Q: The target is a bacterial ABM domain-containing protein: MYAVFRETTYAPERPIQDAPEFVEFDRLHAGRPGYRGTVVTDVGDGRHLTMTLWATADDMHAAREALGPAIGKLLGPLMTAPSVLLGTGPVVVNDLLEAAAADGDIR

The starting design is a 93-residue minibinder: SVEEQANEIYRELLATPEGRQQLALYVQSLREQARKATGPDAPRERAVADEAADVLRRVLAAGPSDEGRPLRQRLVELKAELAEINPDVFGSS

The predicted pose of the binder on its target:
């Protein structure tokens, strides 16, 4: 599993939870091989830390090339700074997937 | 539409000193994006990012009025072009 970490910045007075643009974001990514999900954390002043998960680095690279312009057109109008790529790398510990698998209800 | 959402966001930001300061910082961030452009598309990325910064400065100067609407629409187009050149600029993947 491979993760991408970004800082994304939006207008402070406009909450992004359940925004149609994020619903469309999820739809576009669900069509990509290896997409595993995205976590978005509001850290104040319109700043968000995002983690996007992929089965492999190749899946992530392919999706970035295929979706990058579409995502930029979708989310860019809402952003109030360029996106900052904080880092990418292999997931070395993932207790979330182990906890979900142990629960047995993730089907 | 994308244009109407962007227009409303800029109107709201232009209505307060804090919002105007955030837009001024955005101008500087676009200049930095131009300055750090690398690779075979760097001249085009630099030109588009610099034009986006110039248009955003004009958005600040015009304020929330309808006279500024063409500038806000132009900014959306330039951000879309920037996303085509460099998918990471407004990336969330």

How does it sit?

A: Binder helices 1, 2 and 4 gather around the target's stretch from P69 to P82. The binder's tail, D88 to S93, runs past target S83, making backbone hydrogen bonds, and reaches target F25 and H29. Salt bridges join binder E12 to target R14, E84 to target K73, and D88 to target R6 and R64. All structures and outcomes here are computed, with each predicted complex judged at its interface, and none is measured.

Q: Taking the best binder so far as the reference, how does its D50→L/E84→D variant compare?

A: It falls short in predicted affinity, and its placement is uncertain. Binder D50 has no stable contact, while E84 lies against target P69 and pairs with K73. The shorter aspartate may reach that lysine poorly, though either mutation could be responsible.

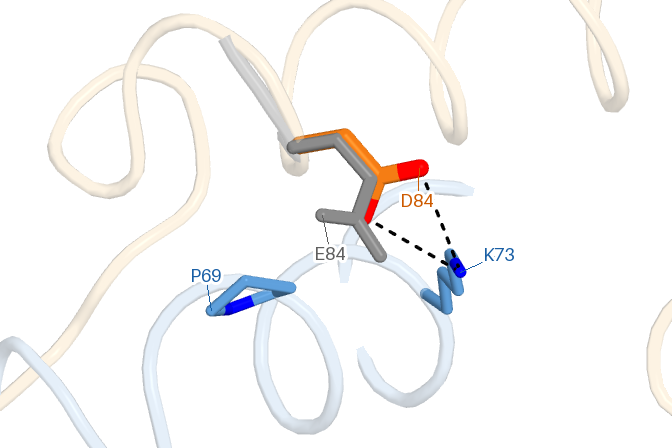
E84→D near target P69 and K73, with the old side chain gray, the new one orange and target residues blue. These views use one predicted model apiece and draw its polar contacts as dashes; the text counts only contacts that most of the models share.

Q: What is the net effect of A6→M/S92→D?

A: A large predicted loss, with no reliable pose. Binder A6 rests on target P77, where methionine may not fit. S92 sits against target F25, an aromatic surface that probably suits a charge poorly.

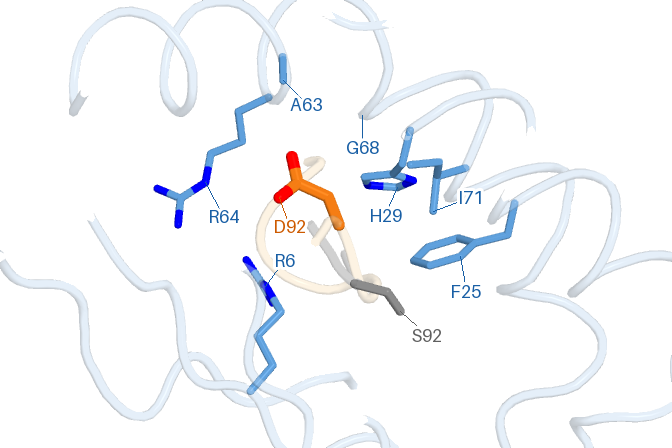
S92→D near target R6, F25 and H29.

Q: Does E8→D/E12→K/P87→T outperform the reference?

A: No, it is predicted to underperform, and its position is unsettled. Binder E8 only grazes target R14, but E12 forms a salt bridge with it, so lysine could turn attraction into repulsion. The proline touching target G68 also goes.

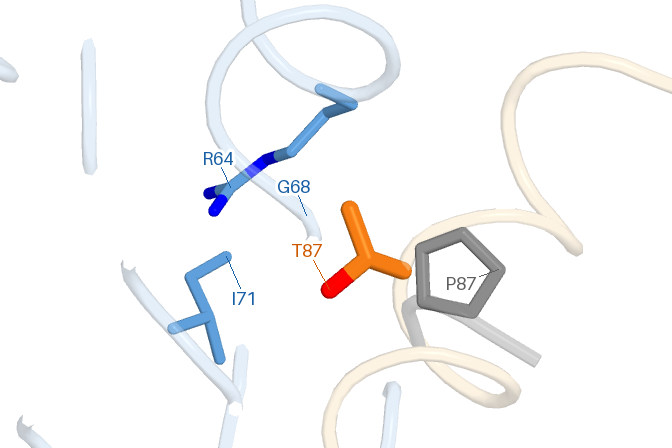
P87→T near target R64, G68 and I71.

Q: Will F90→Y/G91→A let the binder engage more strongly?

A: No, less strongly in the prediction, which cannot place it firmly. Binder F90 nestles among target G76, M79 and P82, a nonpolar spot that may not welcome a hydroxyl. G91 bonds to target S83 through its backbone, which alanine could in principle still do.

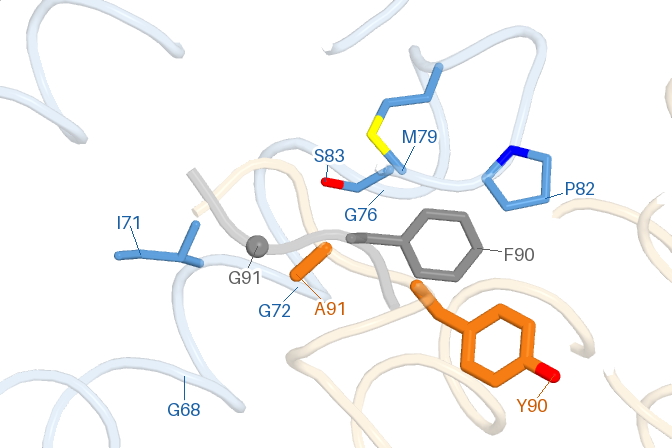
F90→Y/G91→A near target G76, M79, P82 and S83.

Q: Is the effect of E8→H/E12→D positive, negative or null?

A: Negative for predicted binding, again without a dependable pose. Both binder positions face target R14. Histidine removes one negative charge and aspartate shortens the other, perhaps loosening the hold on that arginine.

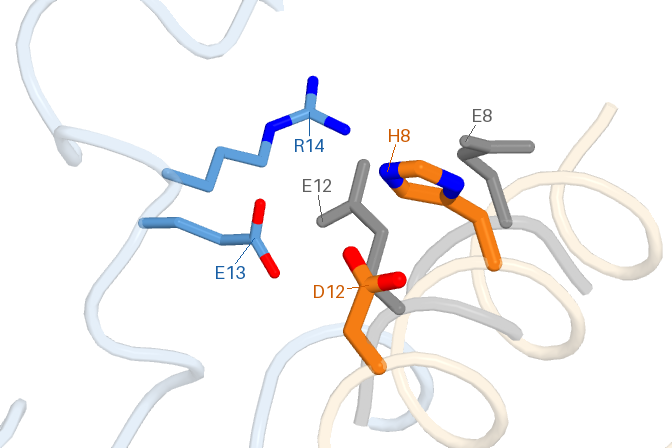
E8→H/E12→D near target E13 and R14.

Q: How does K79→L/S93→Y compare?

A: Its modelled binding is weaker and its docking unclear. Binder K79 hydrogen-bonds to the backbone of target G76, which a leucine side chain cannot do. Tyrosine may also be too long to preserve the bond from S93 to target H29.

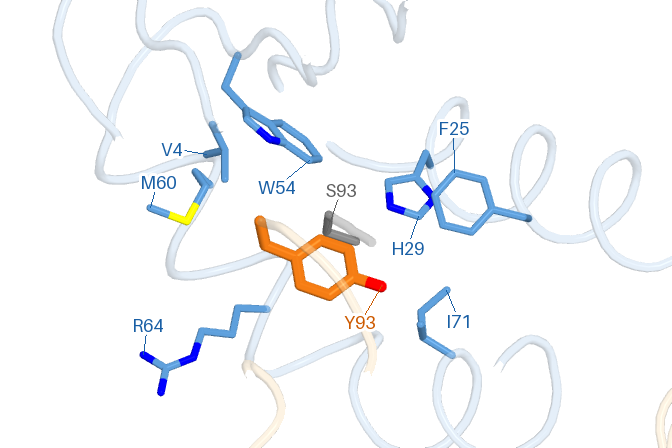
S93→Y near target F25, H29 and W54.

Q: What does Q22→S/V89→L/S92→P do overall?

A: It brings a large predicted loss, and no trustworthy pose emerges. Serine may not reach target T80 as binder Q22 does. The other mutations alter the tail where its backbone bonds to target S83 and T52, and proline could distort that path.

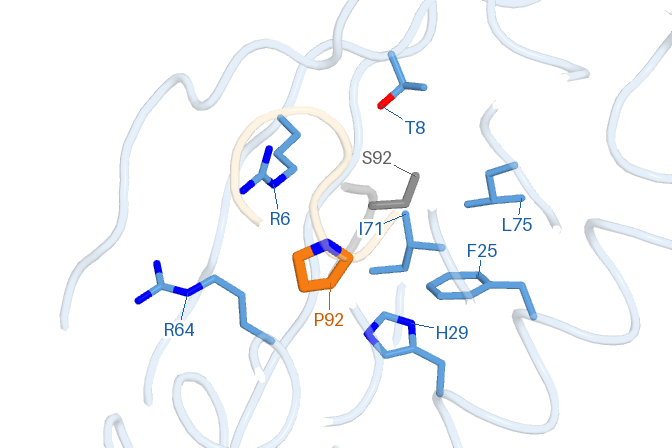
S92→P near target R6, T8 and F25.

Q: Does Y26→W/S65→G/G91→D beat the reference?

A: No, it is predicted to do far worse, with an uncertain fit. Binder Y26 covers target T80, A81 and P82, where tryptophan may be too bulky. S65 lies off the interface, and aspartate adds charge beside the tail's bond to target S83.

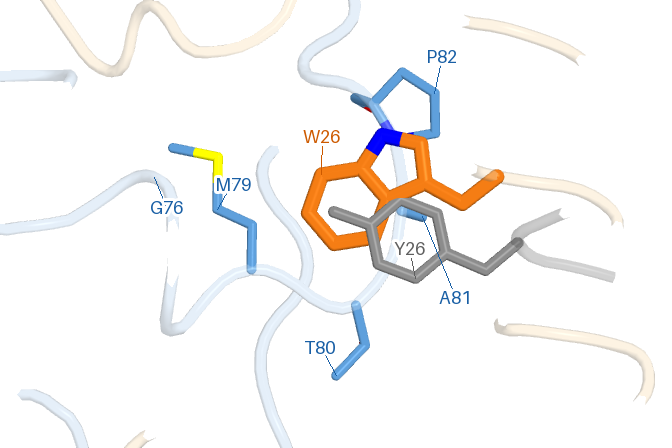
Y26→W near target T80, A81 and P82.

Q: Will Y26→F/V76→N/G91→S strengthen binding?

A: Yes, greatly in the prediction, and it becomes the reference. Binder F26 covers the same target residues as tyrosine, suggesting the hydroxyl is dispensable. S91 keeps the backbone bond to target S83 and now touches R6, while binder N76 just brushes target P77. Binder Q22 gains a bond to the backbone of target Y10, though S92 loses its own to target T52. The credit cannot be divided among the mutations.

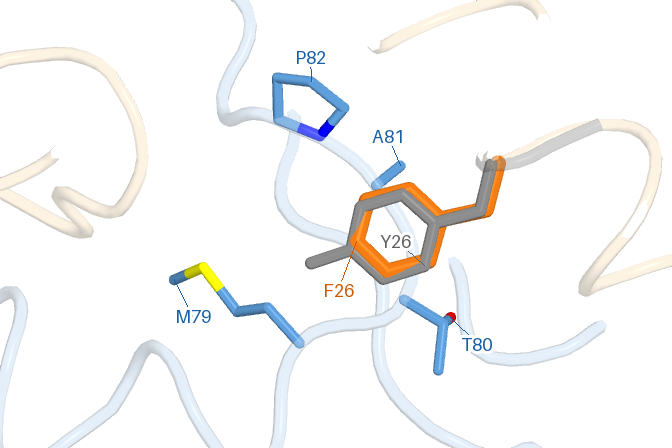
Y26→F near target T80, A81 and P82.

Q: Which way does Q22→R/L60→I/A80→F move affinity?

A: Upward in the prediction, so this is the new reference. Binder R22 gives up glutamine's bonds to target Y10 and T80 for a salt bridge and a backbone bond with target D45. Binder F80 lies against target K73 and P77, where alanine scarcely reached K73. Both plausibly help, while I60 stays off the interface.

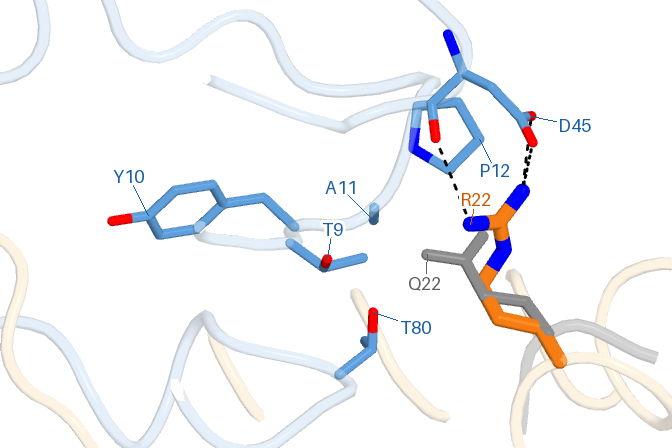
Q22→R near target P12, D45 and T80.

Q: How does E12→A/F26→W/E84→P compare?

A: It falls far short in predicted affinity and has no convincing pose. Binder E12 has little contact in this reference, but tryptophan may again crowd target T80 to P82. Proline removes the salt bridge to target K73 and could disrupt binder helix 4.

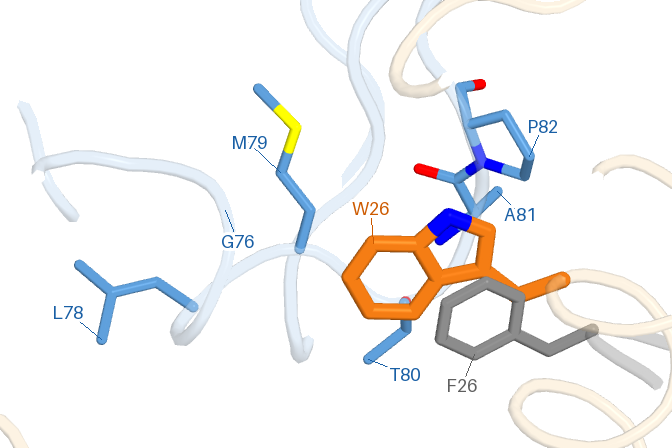
F26→W near target T80, A81 and P82, with the variant laid onto the earlier design's pose.

Q: What is the net effect of Q5→R/L75→F?

A: A predicted gain, and both mutations are carried forward. Binder Q5 hydrogen-bonds to target E21, whereas R5 forms a salt bridge there and stretches along target A19 and P20. That may outweigh its nearness to the like-charged target R14. Binder Y10 also meets target T80. Binder F75 makes no lasting contact, though an indirect contribution is possible.

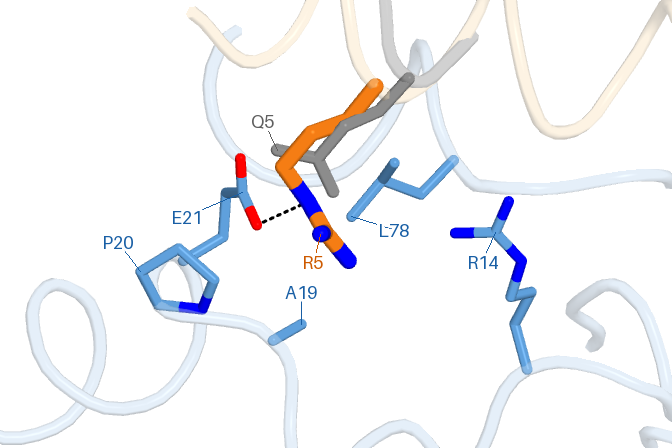
Q5→R near target R14, A19, P20 and E21.

Q: Does R5→Y/R22→A/S93→R outperform the reference?

A: No, it is predicted to underperform badly. Binder R93 gains a salt bridge to target D26 and a bond to T38, but loses serine's bond to H29. Meanwhile the binder's salt bridges to target E21 and D45 both vanish, which probably costs more than the tail gains.

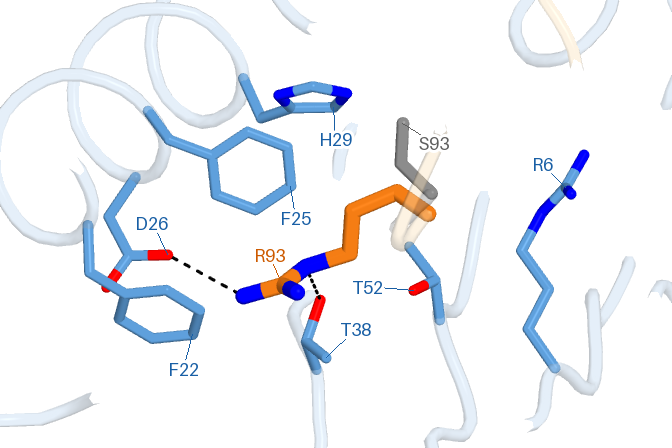
S93→R near target F25, D26, H29 and T38.

Q: Will R22→H/S92→T/S93→A tighten the interaction?

A: No, it is expected to weaken. Binder H22 bonds to target T80 but loses D45. Binder T92 adds contact with target T8, while A93 leaves target F25 and T52 and no longer hydrogen-bonds to H29. The lost polar partners may explain the decline.

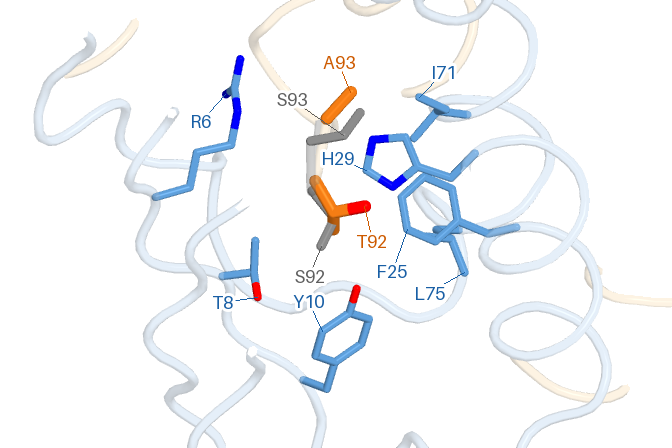
S92→T/S93→A near target T8, F25 and H29.

Q: Is A83→Q/S92→M positive, negative or null?

A: Negative in the prediction. Binder Q83 adds a bond to the backbone of target G68, and M92 reaches into a largely nonpolar pocket including target F22, F25, V40 and L75. Contacts slip elsewhere, such as binder K79 against target G76, but the contacts do not clearly explain the loss.

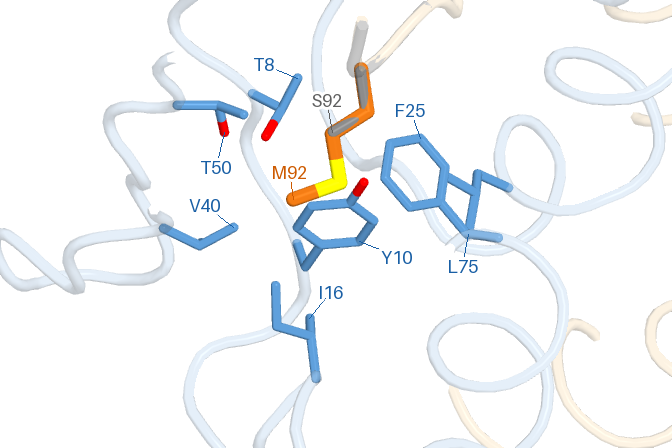
S92→M near target T8, F25, V40 and L75.

Q: How does P87→T/F90→L/S91→Q compare?

A: Its predicted affinity is far lower. Binder T87 touches target R64 instead of G68, and neither L90 nor Q91 holds on to the target. The ring's seat against target G72, G76, M79 and P82 is lost along with the bonds to R6 and S83, suggesting this part of the tail is an anchor.

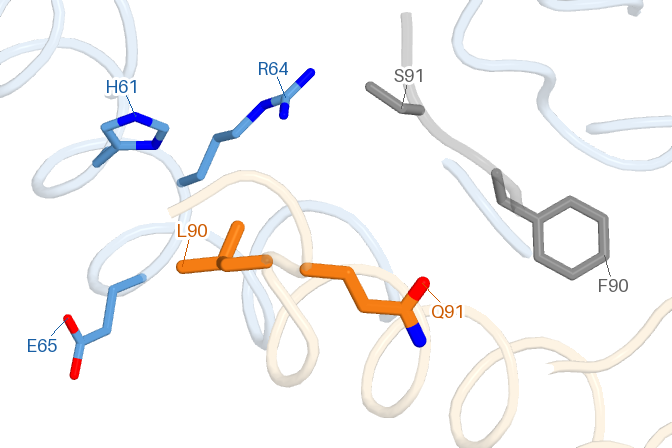
F90→L/S91→Q near target H61, R64 and E65, with the old binder laid onto the new pose.

Q: What is the net effect of L13→F/R22→W/S29→F?

A: A large predicted loss, leaving the pose in doubt. Binder L13, R22 and S29 touch target A11, P12 and P82 respectively, so aromatic rings may overcrowd these sites. Tryptophan also cannot form the salt bridge to target D45.

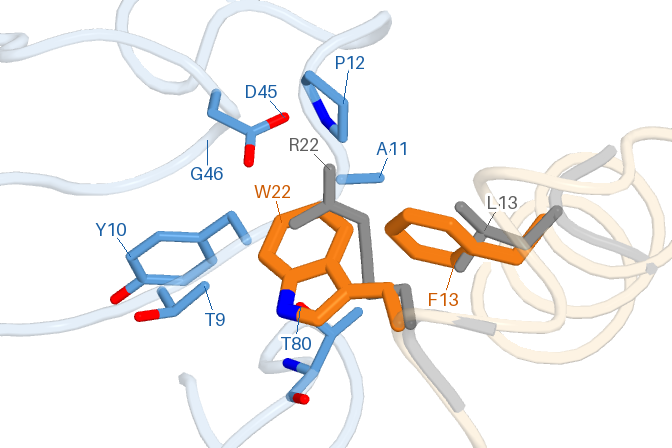
L13→F/R22→W near target A11, P12 and D45, with the variant laid onto the earlier design's pose.

Q: Does F80→A/E84→G/S91→D improve on the reference?

A: No, its computed binding is weaker. Binder D91 forms a salt bridge with target R6 and keeps the backbone bond to S83. But binder A80 no longer reaches target P77, and G84 cannot pair with target K73. These helix 4 losses probably outweigh the new bridge.

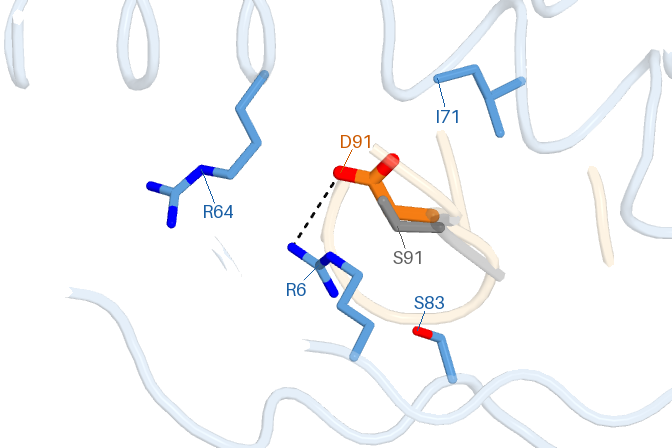
S91→D near target R6, R64 and S83.

Q: Which design comes out best overall?

A: The one carrying Q5→R/Q22→R/Y26→F/L60→I/L75→F/V76→N/A80→F/G91→S. It has a confidently modelled interface and is predicted to bind far better than the start.

Its sequence is: SVEERANEIYRELLATPEGRQRLALFVQSLREQARKATGPDAPRERAVADEAADVLRRVIAAGPSDEGRPLRQRFNELKFELAEINPDVFSSS

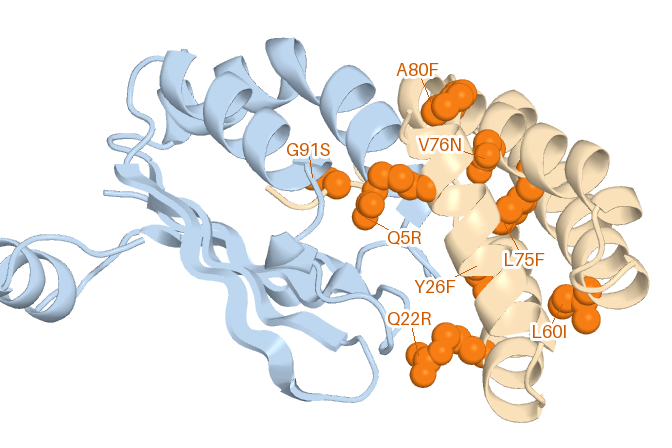
The whole final complex, with the target pale blue, the binder pale orange and side chains that differ from the start as orange spheres.

Q: What does this target want from a binder?

A: The predictions favor phenylalanine at binder positions 26, 80 and 90, covering the target's surface from G72 to P82. Around these they favor long, complementary charges: binder R5 for target E21, R22 for D45 and E84 for K73. Binder K79 bonds to the target backbone, and D88 pairs with target R6 and R64 throughout the successive references. In the tail, they favor small polar serines at 91 to 93, with backbone bonds to target S83 and R6 and a side-chain bond to H29.

They disfavor variants with tryptophan at binder 26, added bulk at 6, 13 or 29, or replacements for E84, F90 or S92. Extra contacts in the tail do not guarantee a predicted gain, especially when salt bridges elsewhere are given up. Since every variant combines mutations, these preferences at individual positions remain inferences.